# A nanobody against an ArsR family regulator from Shewanella

The starting design is a nanobody (VHH) of 117 residues that rests mainly through its CDR2 and CDR3 loops on an ArsR family transcriptional regulator from Shewanella. All structures and outcomes described here are computed predictions rather than measurements.

Target sequence: MKATTAQIQTQAQAQTHTQSQQRLNNRAALLKALAHPTRLWLVEQLEHQERCVCELTDGVDADISTVSKHLALLRQAGIVASRRVGKQIYYRLETPCLLGMLSCIETALAQSPGCCAKSLAAKTDKAKAIQSVR

Starting design: DVQLVESGGGVVQPGGSLRLSCVASGYVDATYIFGWYRQAPGKEREKVAHIEDEEFIYYADSAKGRFTISRDESKNTVYLQMNSLRPEDTAAYYCRAFNLGRQVDYWGQGTLVTVSS

The predicted pose of the binder on its target:
């Protein structure tokens, strides 16, 4: 039993290391899915309502297959979800906080006080953490 | 403002090749999609190809397997390599730069391609 206990601890450490590597890989995959101007534009179009592919392509002279490929990359990353309504497929934003995060970063880079400055000033656990997107 | 200047057109025999170039001057932002369009006499303008980046390329059926669109961002230049040219490829070829949302839509003045024996 003593050797089994040491083996269990070694397996737990390996599982923790693997989980940390998976978290970094997942974060990188999420950011890669956003690192394209077309996909960022699509996210902006979905901010306030779901839309079908036809509506998304009407705003641009682009092939439906090209827009659908971008939407598939966003869906694979969990940023958008799709549902069928009749013969059309509608997309909706699953991560509504995403644009707010980008705005916060852009504000901080302009050296304007913003959500980053408020977050640093509010060291208490209560109010600011509750207002974070969940 | 963006200005687009096409070059590389000319007269070529069937089966020949031409490489068209489109140089963009002015501010080109990462949201721009570049396309090649053509218009034969008496016909409507049609899309030939477009490119956002190396992973997002479109070809019309008439161009697949014969034409290759590419982009050199360091030179702000878009190319159309046209191989195995046919008489039906005879047209004025236009470069277009646009973005999603269509706030930007620029056209070049065109370059003429004539395929005849």
């Amino acid at each position: 039993m003593k050797a089994t206990t040491a083996q269990i601890q070694t397996q737990a450490q390996a599982q923790t290391h693997t989980q940390s590597q998976q978290r970094l890989n997942n974060r990188a995959a999420l950011l890669k899915a956003l690192a394209h101007p077309t996909r960022l534009w699509l996210v902006e179009q979905l901010e306030h309502q779901e839309r079908c592919v036809c509506e998304l392509t009407d705003g641009v002279d682009a092939d439906i297959s090209t827009v659908s490929k971008h939407l598939a990359l966003l869906r694979q990353a969990g940023i958008v979800a799709s549902r069928r309504v009749g013969k059309q497929i509608y997309y909706r934003l699953e991560t509504p906080c995403l644009l707010g995060m980008l705005s916060c970063i852009e504000t901080a880079l302009a050296q304007s006080p913003g959500c980053c400055a408020k977050s640093l000033a509010a060291k208490t656990d209560k109010a600011k953490a509750i207002q974070s997107v969940r | 403002d963006v200005q687009l200047v096409e070059s590389g057109g000319g007269v070529v025999q069937p089966g020949g090749s031409l490489r068209l170039s489109c140089v963009a001057s002015g501010y080109v932002d990462a949201t721009y999609i570049f396309g090649w369009y053509r218009q034969a006499p008496g016909k409507e303008r049609e899309k030939v190809a477009h490119i956002e980046d190396e992973e997002f390329i479109y070809y019309a059926d008439s161009a697949k397997g014969r034409f290759t669109i590419s982009r050199d961002e360091s030179k702000n230049t878009v190319y159309l390599q046209m191989n195995s040219l046919r008489p039906e490829d005879t047209a004025a070829y236009y470069c277009r730069a646009f973005n999603l949302g269509r706030q930007v839509d620029y056209w070049g003045q065109g370059t003429l391609v004539t395929v005849s024996s």

Numbering runs sequentially along each chain, without an antibody scheme. In CDR2, Glu52, Asp53 and Phe56 meet a target patch formed by His36, Thr38, Lys69 and His70, while Tyr58 lies against target Asp63. In CDR3, Arg96 forms a salt bridge with target Asp61, Phe98 rests on the same aspartate, and Leu100 covers target Thr38, Trp41 and Val60. Each mutant is made from, and compared with, the best design so far, called the working design.

## Leu100 to Phe

With Leu100 changed to Phe, the binder is predicted to bind about as well as before. The larger CDR3 side chain keeps its contacts with target Thr38 and Trp41 and trades Val60 for Ala62 and Val67. This surface seems to accept either hydrophobic shape, and the working design retains leucine.

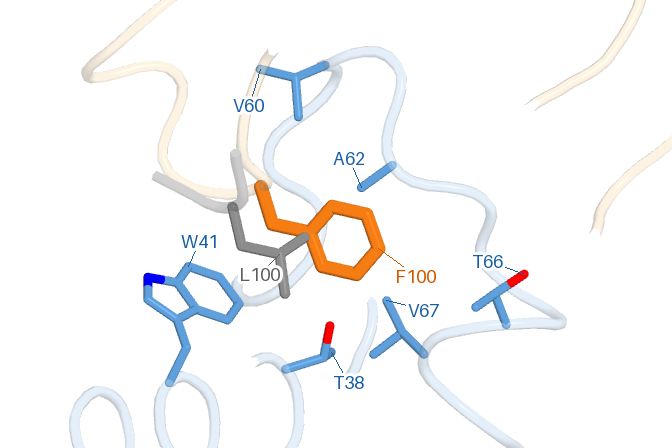
Leu100 to Phe, with the old side chain gray, the new one orange, and target residues including Thr38, Trp41, Val60, Ala62 and Val67 blue. In every panel, a dashed line is a polar contact in that particular model; a bond that most other predictions lack is treated as absent in the text.

## Glu52 to Ile and Arg102 to Lys

What Glu52 to Ile and Arg102 to Lys produce is far weaker predicted binding. The mutant cannot be placed reliably on the target and is discarded. Glu52 normally hydrogen bonds to target Thr38 and His70, which an isoleucine side chain cannot do. Since Arg102 in CDR3 has no consistent contact, the lost glutamate is the likelier cause.

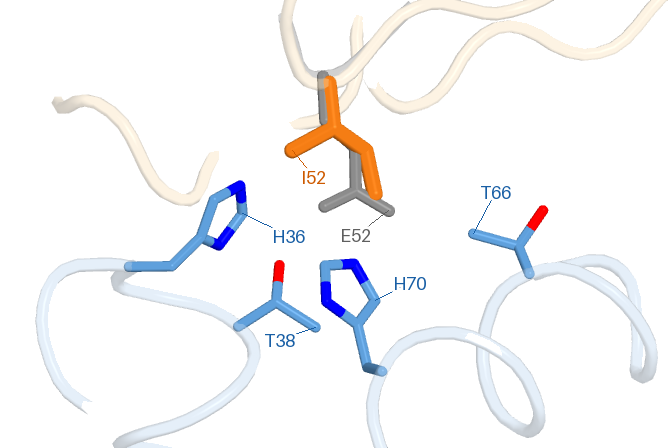
Glu52 to Ile, overlaid on the earlier pose beside target His36, Thr38, Thr66 and His70.

## Tyr58 to Trp and Gly101 to Val

For the mutant combining Tyr58 to Trp with Gly101 to Val, predicted affinity improves. Tryptophan preserves the packing against target Asp63 and adds a hydrogen bond to it, while binder Ile33 gains contact with target Val60. In CDR3, Gly101 only grazes target Trp41 and Val60, and valine makes no lasting contact. This points toward the tryptophan, though neither mutation is isolated. Both enter the working design.

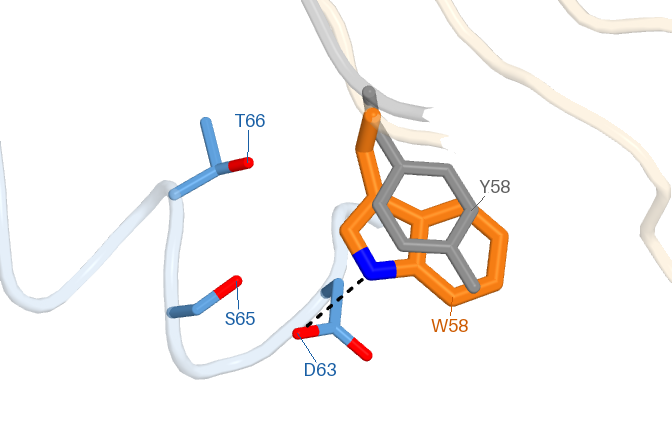
Tyr58 to Trp beside target Asp63, Ser65 and Thr66.

## His50 to Phe and Phe56 to Asn

According to the structural model, His50 to Phe with Phe56 to Asn greatly decreases binding. No dependable pose emerges, and the pair is dropped. In the working design's CDR2, His50 lies against target Ala62 and Thr66 and hydrogen bonds to the Asp63 backbone, while Phe56 spans target His36, Thr66, Lys69 and His70. The mutant gives up both a polar ring and a broad packing surface, and either loss could be responsible.

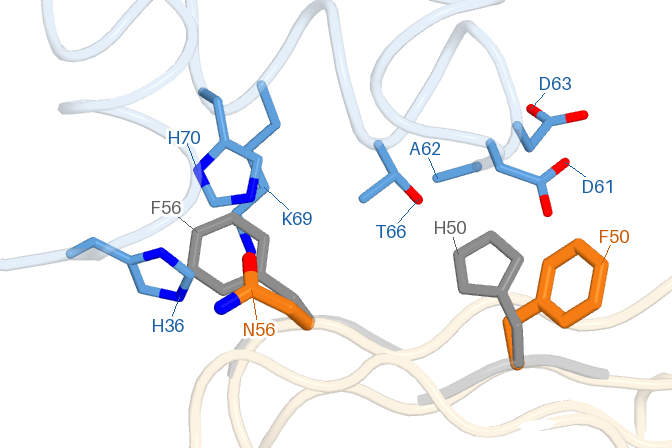
His50 to Phe and Phe56 to Asn, overlaid on the earlier pose near target His36, Asp63, Thr66, Lys69 and His70.

## Thr31 to Ile and Trp58 to His

With Thr31 to Ile and Trp58 to His in place, the binder is expected to bind less well. Position 31 in CDR1 loses a faint contact with target Pro37. His58 still reaches target Asp63 but without the hydrogen bond, and binder His50 loses its hold on target Thr66 and the Asp63 backbone, perhaps because the larger ring helps position it. Binder Asp105 also comes close to the similarly charged target Asp61. Neither mutation is kept.

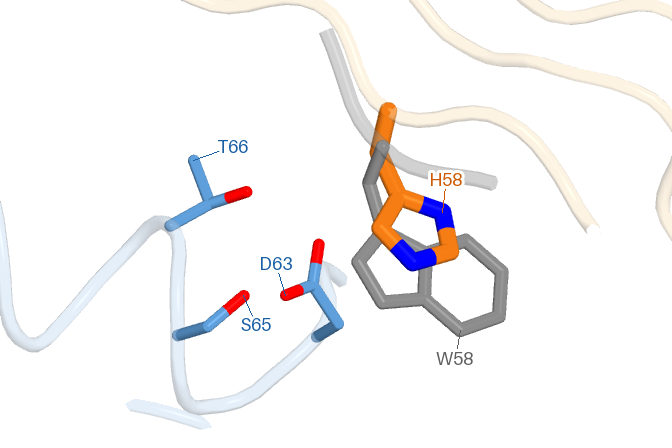
Trp58 to His beside target Asp63, Ser65 and Thr66.

## Tyr32 to Phe and Val101 to Gly

Tyr32 to Phe and Val101 to Gly together produce tighter predicted binding. Neither position, in CDR1 and CDR3 respectively, consistently touches the target before or after, so contacts do not explain the gain. Restoring glycine might ease the loop's conformation, but its share cannot be separated from that of Phe32. Both are carried forward.

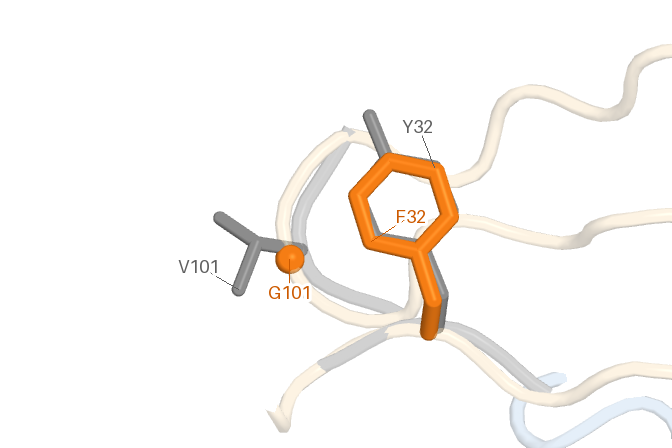
Tyr32 to Phe and Val101 to Gly, with no target residue close enough to draw.

## Ala30 to Arg

For the Ala30 to Arg mutant, computed affinity holds roughly steady. Both side chains merely brush target Pro37, suggesting that this CDR1 position lies at the rim, where a long, charged residue has room but finds no partner. Alanine stays.

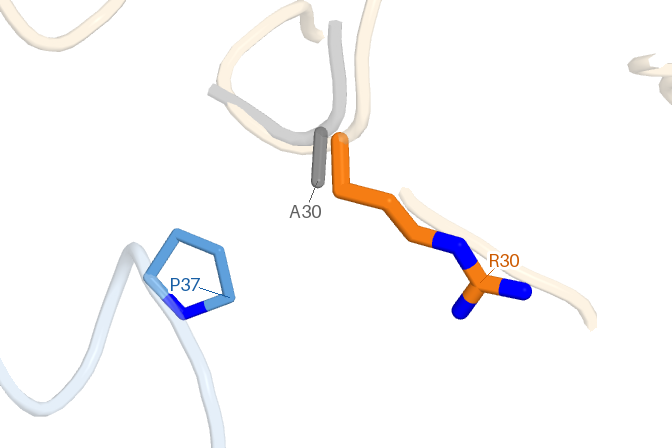
Ala30 to Arg beside target Pro37.

## Val104 to Arg

In the model, Val104 to Arg leaves binding essentially unaffected. Neither residue at this CDR3 position engages the target in a sustained way, so the added positive charge apparently gains nothing from the target's aspartates. The working design is unchanged.

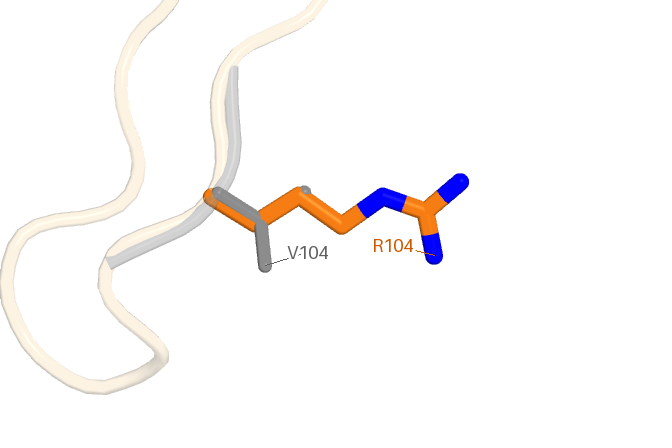
Val104 to Arg, with no target residue near enough to show.

## His50 to Gln and Glu52 to Ser

Carrying His50 to Gln and Glu52 to Ser, the binder is predicted to bind far worse. Its position on the target becomes uncertain, and it is set aside. Both replacements are polar, but serine is probably too short to reproduce the glutamate's bonds to target Thr38 and His70, and glutamine lacks the ring that rests on target Ala62 and Thr66. Polarity alone appears insufficient for this pair.

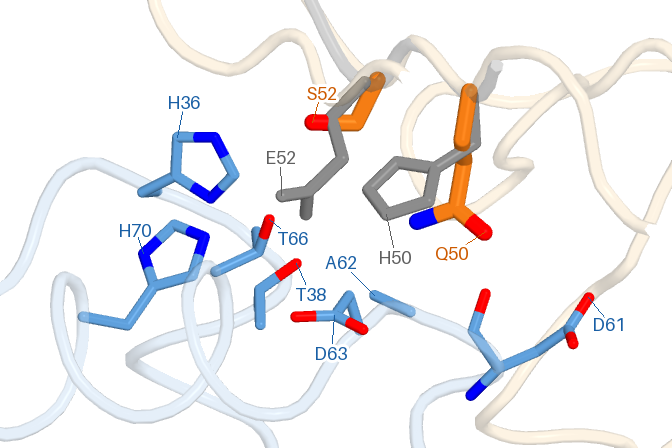
His50 to Gln and Glu52 to Ser, overlaid on the earlier pose near target Thr38, Ala62, Asp63, Thr66 and His70.

## Trp58 to Tyr and Gln103 to Arg

What Trp58 to Tyr and Gln103 to Arg yield is much weaker modelled binding. In CDR3, Gln103 touches target Gly59 and hydrogen bonds to its backbone, whereas arginine instead forms a salt bridge with target Asp58. Meanwhile, binder Tyr58 leaves target Asp63 and only skims Lys69, and binder His50 loses its packing and hydrogen bond. The new salt bridge seemingly cannot offset these losses, and the pair is rejected.

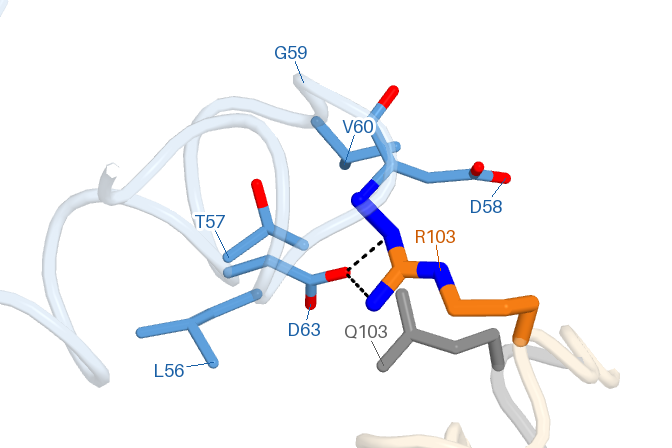
Gln103 to Arg near target Asp58, Gly59 and Val60, with the old binder overlaid on the new pose.

## Trp58 to Tyr and Arg96 to His

For the mutant pairing Trp58 to Tyr with Arg96 to His, predicted affinity declines. Here tyrosine stays against target Asp63. The shorter, mostly neutral His96 loses the salt bridge to target Asp61, and binder Asp105 again approaches that aspartate. Exchanging attraction for repulsion is a plausible cause, although the tyrosine may contribute. The working design keeps Trp58 and Arg96.

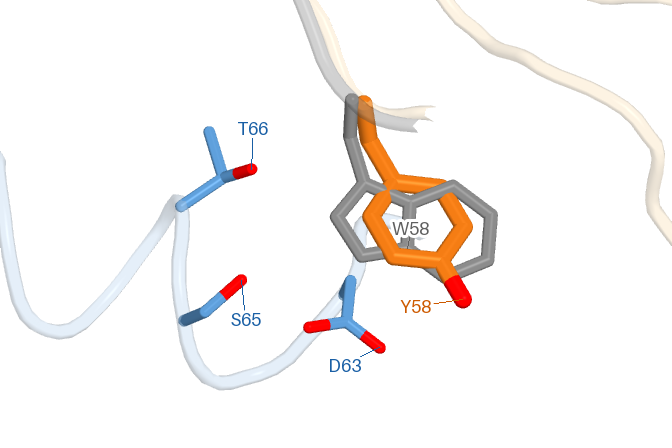
Trp58 to Tyr beside target Asp63, Ser65 and Thr66.

## Phe56 to Leu and Phe98 to Gln

According to the model, Phe56 to Leu with Phe98 to Gln sharply decreases binding. Of its former target partners, position 56 retains only Lys69. Position 98 exchanges packing across target Gly59, Val60 and Asp61 for a hydrogen bond to the Asp61 backbone. The binder shifts, making new contacts through its Thr31 and Ile33 but losing those of His50. One or both phenyl rings may therefore help seat it, and both are retained.

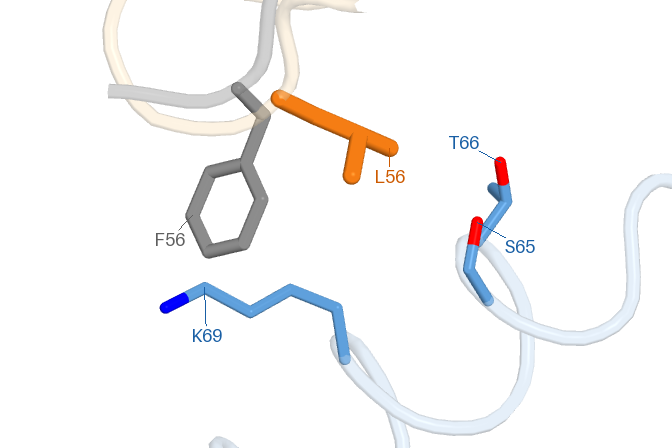
Phe56 to Leu near target Ser65, Thr66 and Lys69, with the old binder overlaid on the new pose.

## Trp58 to Gln and Leu100 to Gly

With Trp58 to Gln and Leu100 to Gly in place, the binder is expected to bind much more weakly. It finds no convincing pose and is not taken further. Glycine leaves no side chain to cover target Thr38, Trp41 and Val60, and glutamine removes the ring beside target Asp63, so packing probably suffers in both loops.

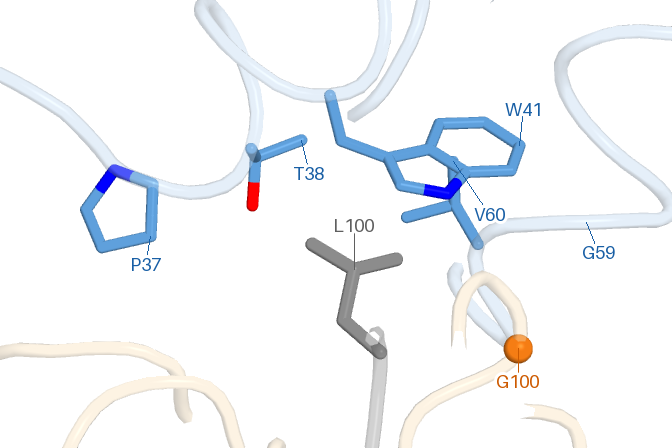
Leu100 to Gly, overlaid on the earlier pose near target Thr38, Trp41 and Val60.

## His50 to Leu

His50 to Leu on its own produces far weaker predicted binding. The packing on target Ala62 and Thr66 and the bond to the Asp63 backbone give way to a glancing contact with Asp61. Binder Gln103 also parts from target Gly59. This mutant isolates position 50 and suggests that hydrophobic bulk cannot replace a flat, hydrogen-bonding ring there. Histidine remains.

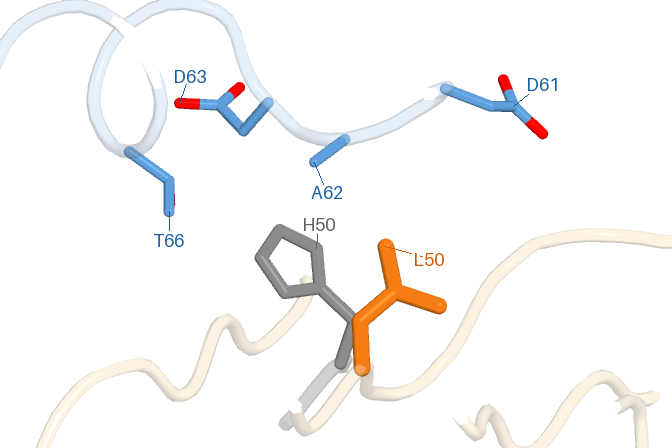
His50 to Leu beside target Asp61, Ala62, Asp63 and Thr66.

## Asp105 to Ala

For the Asp105 to Ala mutant, computed affinity improves. Neither residue at this CDR3 position makes a persistent target contact, so direct contacts offer no explanation. However, Asp105 approaches target Asp61 in earlier mutants, and removing its charge may relieve repulsion at a distance. The mutation joins the working design.

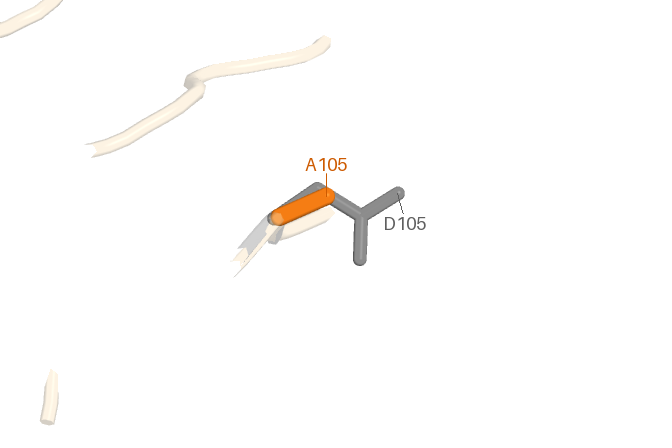
Asp105 to Ala, with no target residue close enough to appear.

## The resulting design and the target's preferences

The best design overall carries Tyr32 to Phe, Tyr58 to Trp and Asp105 to Ala. It is predicted to bind far better than the starting design, through a confidently modelled interface.

Final design: DVQLVESGGGVVQPGGSLRLSCVASGYVDATFIFGWYRQAPGKEREKVAHIEDEEFIWYADSAKGRFTISRDESKNTVYLQMNSLRPEDTAAYYCRAFNLGRQVAYWGQGTLVTVSS

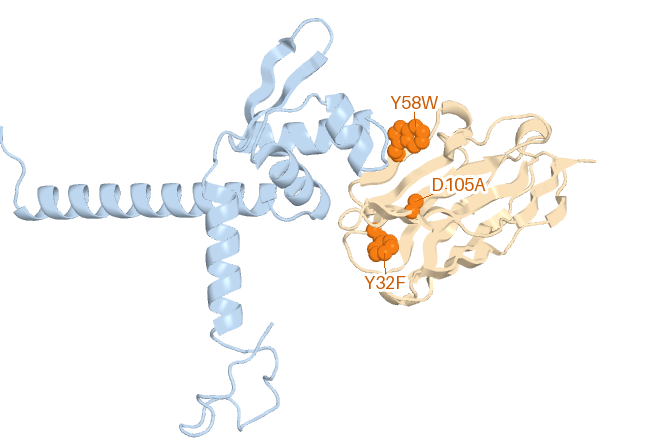
The final complex, with the target pale blue, the binder pale orange, and side chains that differ from the start as orange spheres.

The predictions favor a CDR2 that combines precise hydrogen bonds with aromatic packing: histidine at 50 for the target's Asp63 backbone, glutamate at 52 for its Thr38 and His70, phenylalanine at 56 across its His36, Thr66, Lys69 and His70, and tryptophan at 58 against its Asp63. Of these, only His50 is tested alone. Binder Asp53 and the Glu55 backbone add untested bonds to target His36 and Lys69, respectively.

In CDR3, the predictions favor arginine at 96 opposite target Asp61, phenylalanine at 98 over target Val60 and Asp61, and glutamine at 103 for the target's Gly59 backbone, each inferred from paired mutations. Either leucine or phenylalanine serves at 100, and alanine is preferred to aspartate at 105. Arginine at the peripheral positions 30 and 104 brings no predicted benefit. The changes to avoid are those that replace the hydrogen-bonding residues at 50 and 52, shrink the main packing side chains, or leave negative charge near target Asp61.